# Shaping a nanobody against TilS

Our target was tRNA lysidine(34) synthetase TilS from a Chloroflexota bacterium, possibly just one domain of this tRNA-modifying enzyme.

Target sequence: MTEAPRERVPAEPVRIAVPGETSLPCWHVTARVIAGAADASPGAFVAHFDAARLGTCLFVRRRRTGDRFRPLGMSGEKKLQDFMVDARIPAAHRDEVPIVCSESQIAWVVGWRIDDRMKVSPDTRAVLRLEFSPE

The site combined helices, strands and loops, offering both aromatic and charged side chains. Facing it was a 120-residue nanobody.

Starting nanobody: DVQLVESGGGLVQAGGSLGLSCAASGTIVDAIIMGWYRQAPGKQREMVATSYVILSPYYADSAKGRFTISRDNAKNTVYLQMNSLKPEDTAVYYCNYRGNDGYVREYDYWGQGTQVTVSS

Backbone model:
Amino acid sequence: MTEAPRERVPAEPVRIAVPGETSLPCWHVTARVIAGAADASPGAFVAHFDAARLGTCLFVRRRRTGDRFRPLGMSGEKKLQDFMVDARIPAAHRDEVPIVCSESQIAWVVGWRIDDRMKVSPDTRAVLRLEFSPE
Amino acid sequence: DVQLVESGGGLVQAGGSLGLSCAASGTIVDAIIMGWYRQAPGKQREMVATSYVILSPYYADSAKGRFTISRDNAKNTVYLQMNSLKPEDTAVYYCNYRGNDGYVREYDYWGQGTQVTVSS
Repeated sequence: MTEAPRERVPAEPVRIAVPGETSLPCWHVTARVIAGAADASPGAFVAHFDAARLGTCLFVRRRRTGDRFRPLGMSGEKKLQDFMVDARIPAAHRDEVPIVCSESQIAWVVGWRIDDRMKVSPDTRAVLRLEFSPE
Repeated sequence: DVQLVESGGGLVQAGGSLGLSCAASGTIVDAIIMGWYRQAPGKQREMVATSYVILSPYYADSAKGRFTISRDNAKNTVYLQMNSLKPEDTAVYYCNYRGNDGYVREYDYWGQGTQVTVSS
């Protein structure tokens, strides 16, 4: 067993500033609301959302038993545990993956996949851009 | 197409050290997990070390204290420094990159392997 992991994702949800910046133990989170299109080639730690669908009341937390979301590109919800197994995320790292959520649902499994219901579409008027930078 | 190519393997005496590297050829979108696995003759492939982004690496018990994984994200390169090598570390070592294509597809790329032989 190695020494205790340096990085933690909060078990209790932490409200993030939208727009604005939020410091977490291992991550710096930047949220911007922009007009126009998402970045052409966002990195794994940048995501774009329809701002009206997602809203601004957002939190970061650790995964929880029973979590579900609808991965981008899929038509139905999937258990987060099943998503992480299928994505081949090692069990040792699963609790280190930040989960962005609204009051009602998961919006982003950070680094892996957004919820399909929050994606930018042709009728999106404003884009919410979230970026996680390791600290 | 992405190809992973390991290098740095070879023959070394027990107690010695080797540094392995793995470079990606072709275009790869941000690897989230880079890792090293090994397979000895007649054995199943086993994890040696994994690096989740720049966060805490995870090591198999057999590697702790002797091996160090590191990565250079700008070059899409992962390294394994192996110290205090033992004959039981003899194996083909493979690198593995996991991530997504910046959209909806997760990827899981494997290298061809590099032989490490530790003599008594």

Every structure and binding outcome here came from prediction, and nothing was measured in an assay. Numbering runs sequentially along each chain, without an antibody scheme. Each round mutated the running best, initially the starting nanobody.

## 1. Y52H and R98Y

We began with Y52H and R98Y. The binder's Y52, in CDR2, rested against target H93, E96 and V97, while its R98, in CDR3, hydrogen-bonded to the backbone of target R88. With both mutations, the variant was predicted to bind far less tightly than the running best. No reliable pose emerged, and we could not divide the blame.

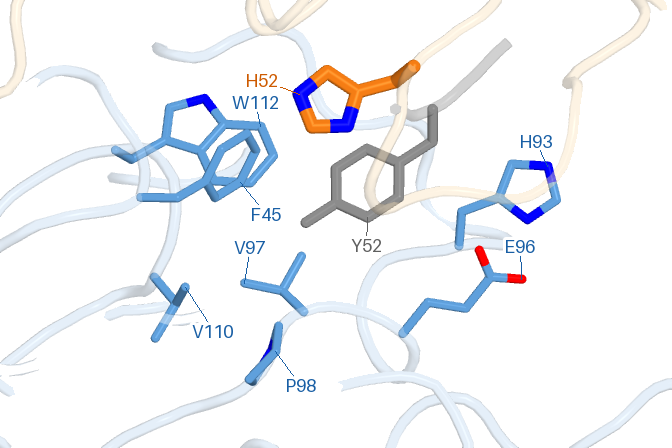
Y52H near target H93, E96 and V97, with the old side chain gray, the new one orange and target residues blue. These views use one predicted model apiece and draw its polar contacts as dashes; the description keeps to bonds found in a majority of the models.

## 2. T50N and R98I

Next, T50N replaced a CDR2 threonine that hydrogen-bonded to target H93, and R98I replaced the arginine beside target R88. Given both, the binder was expected to bind worse. Its placement was uncertain; losing either hydrogen bond might have mattered.

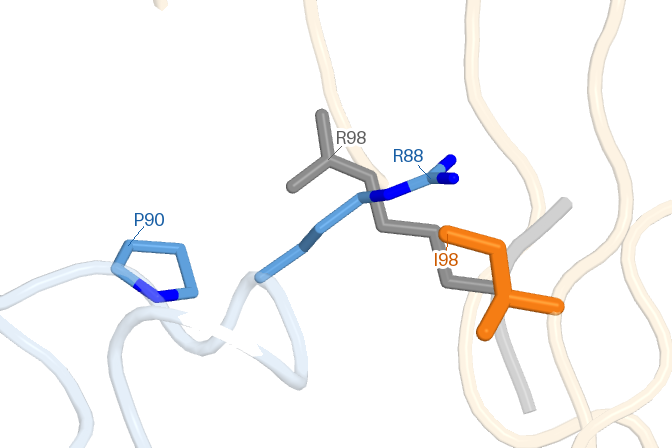
R98I beside target R88 and P90.

## 3. S56T

S56T added a methyl group to a CDR2 serine that only grazed target P5, H93 and E96. All told, the variant was predicted to bind no differently. Threonine hydrogen-bonded to target R8, apparently to little benefit, so serine stayed.

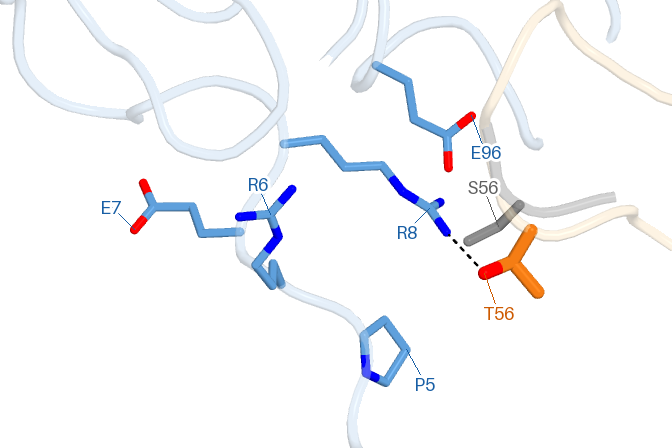
S56T with target P5, R8 and E96.

## 4. R98Y

Now consider R98Y alone. The binder's arginine lay against target R88, bonding to its backbone despite their like charges. In this binder, the mutation was a major setback for predicted binding. The model found no dependable pose, suggesting that a rigid ring suited this spot poorly. This mutation could have explained round 1 by itself.

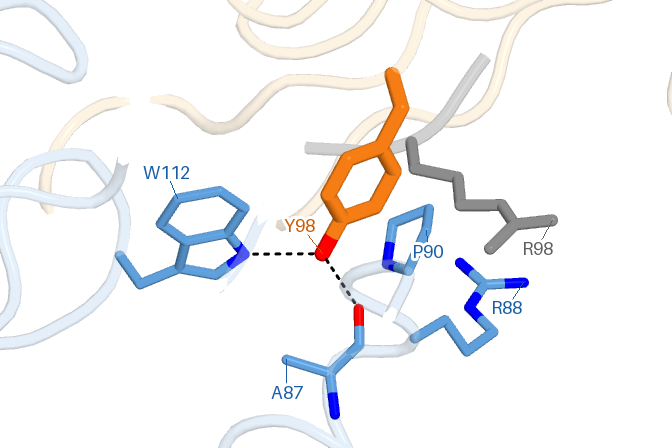
R98Y near target A87, R88, P90 and W112.

## 5. Y52W and L55A

Y52W enlarged the ring lying against target H93, E96 and V97, while L55A shortened a CDR2 leucine that brushed target C26. Their joint effect on computed binding was negative. Without a trustworthy pose, the contacts offered no explanation, and we still held the starting design.

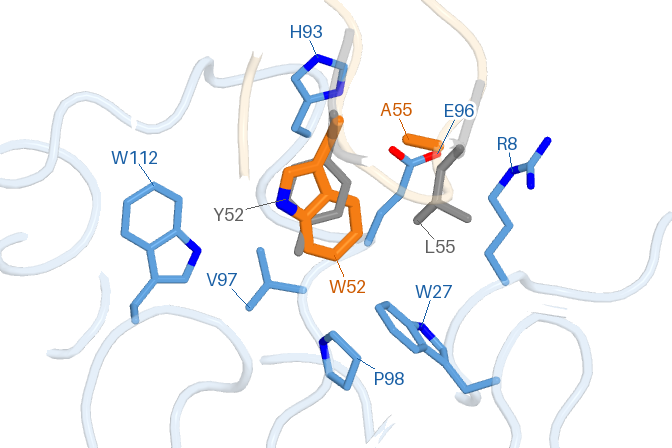
Y52W and L55A among target R8, W27, H93, E96 and V97.

## 6. R98K

R98K kept the positive charge but removed the guanidinium group from the residue that hydrogen-bonded to target R88. The predicted effect was stronger binding, and this became the running best.

Lysine gave up that bond and settled against target R88 and P90. Binder I33 gained target H93, while binder I32 lost target A44. Perhaps a slim, flexible chain could pack here while holding its charge away from R88, fitting where tyrosine had not.

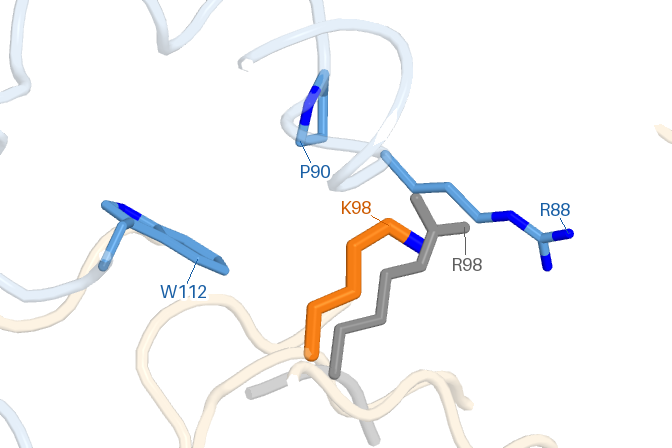
R98K with target R88, P90 and W112.

## 7. S56Y

With K98 in place, we come to S56Y. The binder's serine now hydrogen-bonded to target R8. Taken alone, the variant was predicted to bind about as tightly as the running best. Tyrosine lay against target R6 and R8 and made a backbone hydrogen bond to R8. This position seemed tolerant of size, and serine remained.

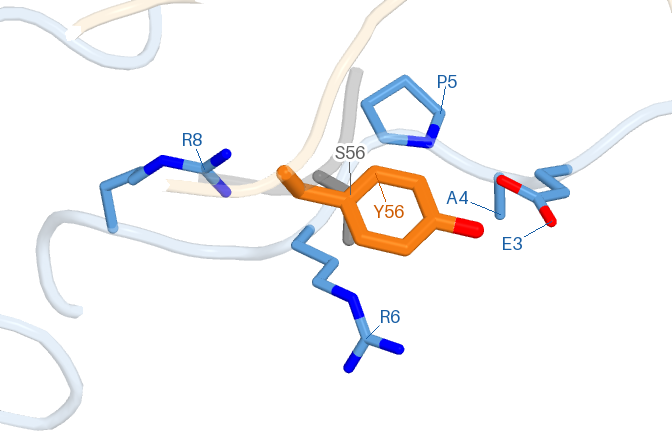
S56Y beside target P5, R6 and R8.

## 8. G99I

G99I put a branched side chain on a CDR3 glycine that just reached target W112. Given this mutation, the binder was expected to bind much worse. Isoleucine found no lasting contact. Binder I32 regained target A44, but binder I33, E106 and D108 lost their packing on target H93, A87 and R88, respectively. The added bulk probably disturbed the loop.

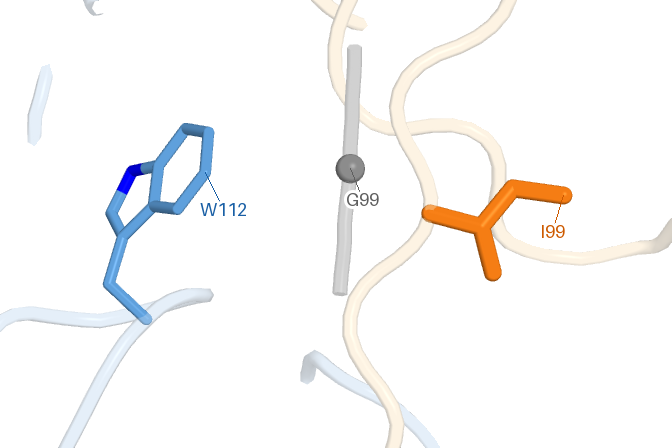
G99I next to target W112.

## 9. G102V

G102V changed another CDR3 glycine, this one skimming target G43 and A44. All told, predicted binding was far weaker. No convincing pose remained. Valine may have crowded that target loop or prevented a turn that glycine allowed.

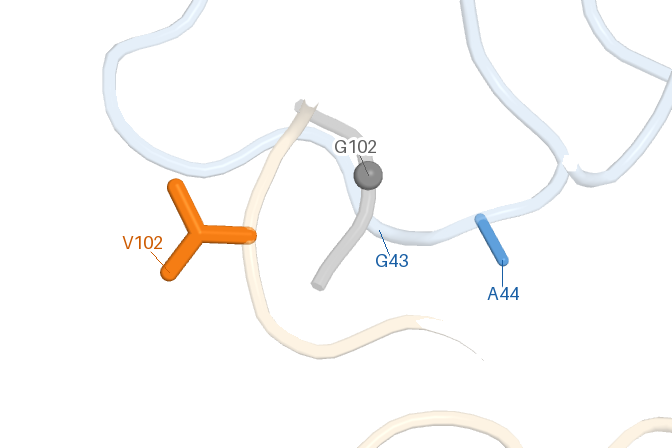
G102V laid onto the earlier design's pose, near target G43 and A44.

## 10. I32L and Y52F

I32L reshaped a CDR1 residue nestled against target F45, G111 and W112. Alongside it, Y52F removed the hydroxyl from the ring facing target H93, E96 and V97. The pair was a severe setback for modelled binding. The pose became unreliable, and either change, conservative as it looked, could have been responsible.

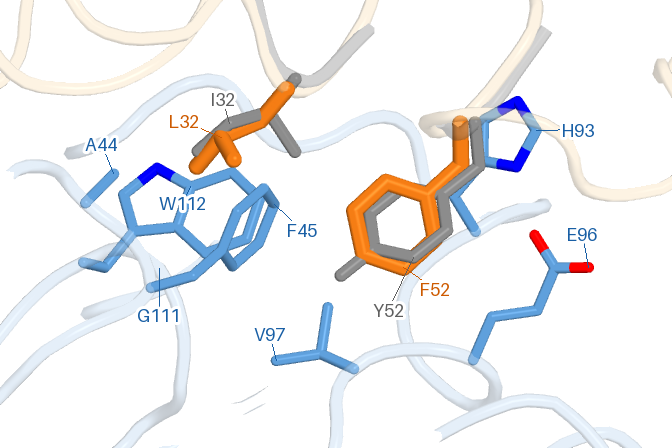
Y52F and I32L with target F45, H93, E96, V97 and W112.

## 11. L55I

L55I moved the branch point of a leucine that, in the running best, leaned on target R8 and C26. The effect on predicted binding was strongly negative. The model could not place the binder with confidence. Branching next to the backbone may have strained CDR2.

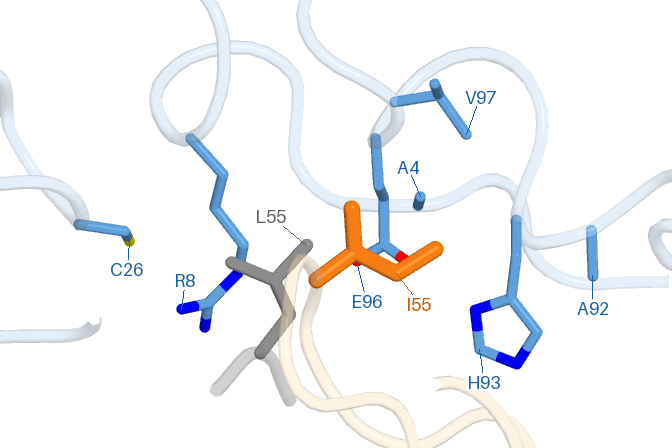
L55I laid onto the earlier design's pose, near target R8, C26 and E96.

## 12. Y58D

Y58D exchanged a CDR2 tyrosine resting on target A92 for a short, acidic residue. The expected effect was much weaker binding. No settled pose emerged; a negative charge may have been unwelcome against the nonpolar alanine.

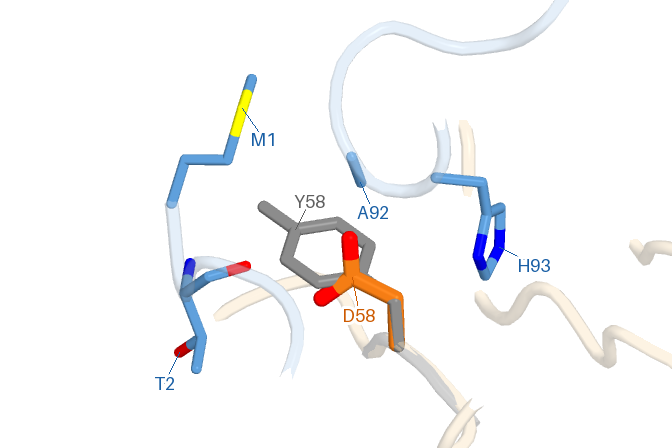
Y58D laid onto the earlier design's pose, near target A92 and H93.

## 13. Y52W

Here Y52W came by itself, replacing the tyrosine against target H93, E96 and V97. Taken alone, it was predicted to bind less tightly than the running best. Tryptophan kept all three neighbors and added target W112, while binder I32 regained target A44. Those extra contacts did not explain the decline, though the larger ring may have fitted awkwardly.

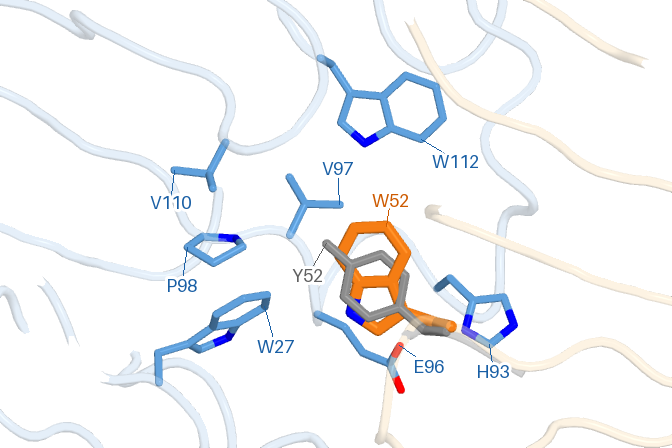
Y52W among target H93, E96, V97 and W112.

## 14. Y52N

Y52N put a small amide in place of that same ring against target H93, E96 and V97. Given asparagine, the binder was expected to bind far worse. The new residue merely grazed H93, and binder K98 and D108 lost their packing on target P90 and R88, respectively. With tryptophan also disfavored, tyrosine's size and shape seemed to matter.

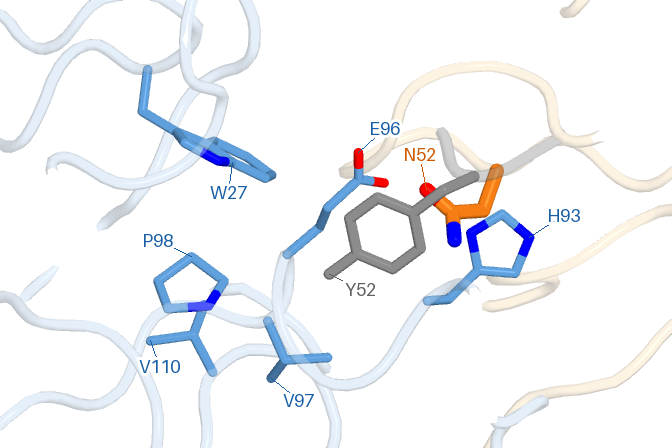
Y52N near target H93, E96 and V97.

## 15. Y58N and N100S

Y58N replaced the tyrosine on target A92, and N100S shortened a CDR3 asparagine that hydrogen-bonded to the backbone of target G111. All told, the variant was predicted to bind much more strongly, and it became the running best.

Binder N58 still touched A92. Binder S100 packed against target W112 and hydrogen-bonded to its backbone, while binder S56 lost its bond to target R8. Serine may have drawn CDR3 closer, but neither mutation was tried alone. The contrast with Y58D suggested that charge, more than the missing ring, had caused trouble there.

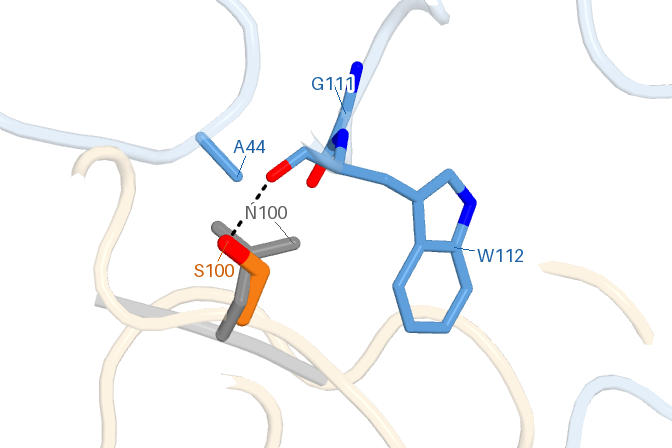
N100S with target A44, G111 and W112.

## 16. L55P

L55P placed proline in CDR2, where leucine now had only a glancing contact with target R8. In this binder, it was an improvement for predicted binding, and it was kept. Binder P55 and I54 both gained backbone hydrogen bonds to R8, although binder I33 lost target W112. Proline plausibly held the loop in a useful shape that neither leucine nor isoleucine favored.

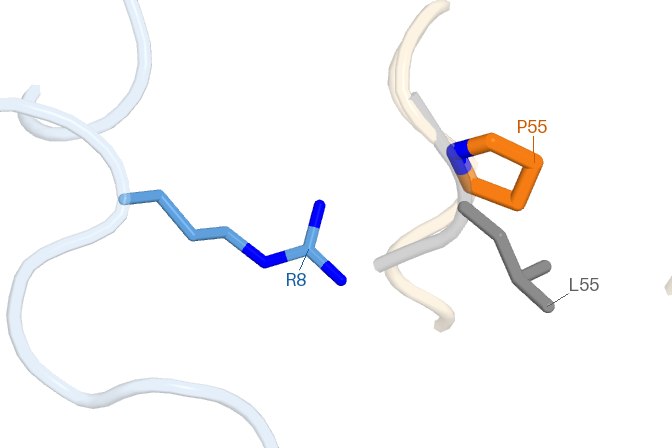
L55P beside target R8.

## What this target wants

The overall best carried L55P, Y58N, R98K and N100S. It was predicted to bind far better than the start, with a confidently modelled interface.

Final nanobody: DVQLVESGGGLVQAGGSLGLSCAASGTIVDAIIMGWYRQAPGKQREMVATSYVIPSPNYADSAKGRFTISRDNAKNTVYLQMNSLKPEDTAVYYCNYKGSDGYVREYDYWGQGTQVTVSS

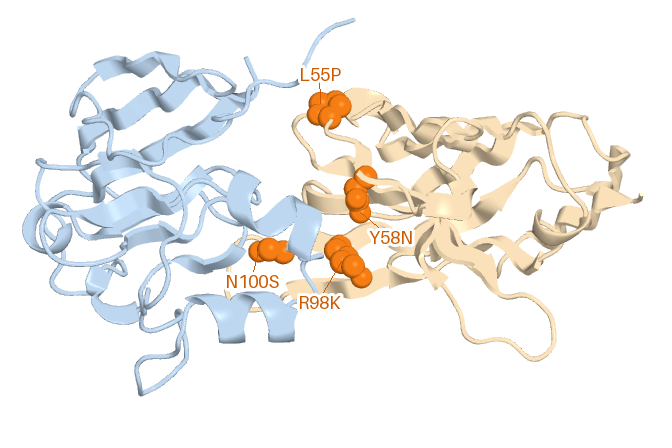
The whole final complex, with the target pale blue, the binder pale orange and side chains differing from the start as orange spheres.

So what did the predictions favor? In CDR2, they favored tyrosine at 52, which ended up against target W27, H93, E96 and V97, hydrogen-bonding to E96's backbone. They favored proline at 55 near target R8, and accepted neutral asparagine at 58. In CDR3, they preferred flexible lysine at 98, glycines at 99 and 102, and, together with N58, small polar serine at 100 against target W112.

Other positions supported the interface without being tested individually. Hydrophobic binder residues I32, I33, V53 and I54 covered a surface including target W27, F45, P90 and W112, and binder T50 hydrogen-bonded to target H93. Binder Y103 and V104 packed on target L72 and made backbone hydrogen bonds to target R113. The binder's acidic E106 and D108 formed salt bridges with target R113 and R88, respectively.

The predictions argued against branched residues at binder positions 55, 99 and 102, tyrosine at 98, aspartate at 58, and tryptophan or asparagine at 52, while position 56 tolerated both substitutions tried. Above all, they favored a well-fitting side chain over one that merely touched more of the target.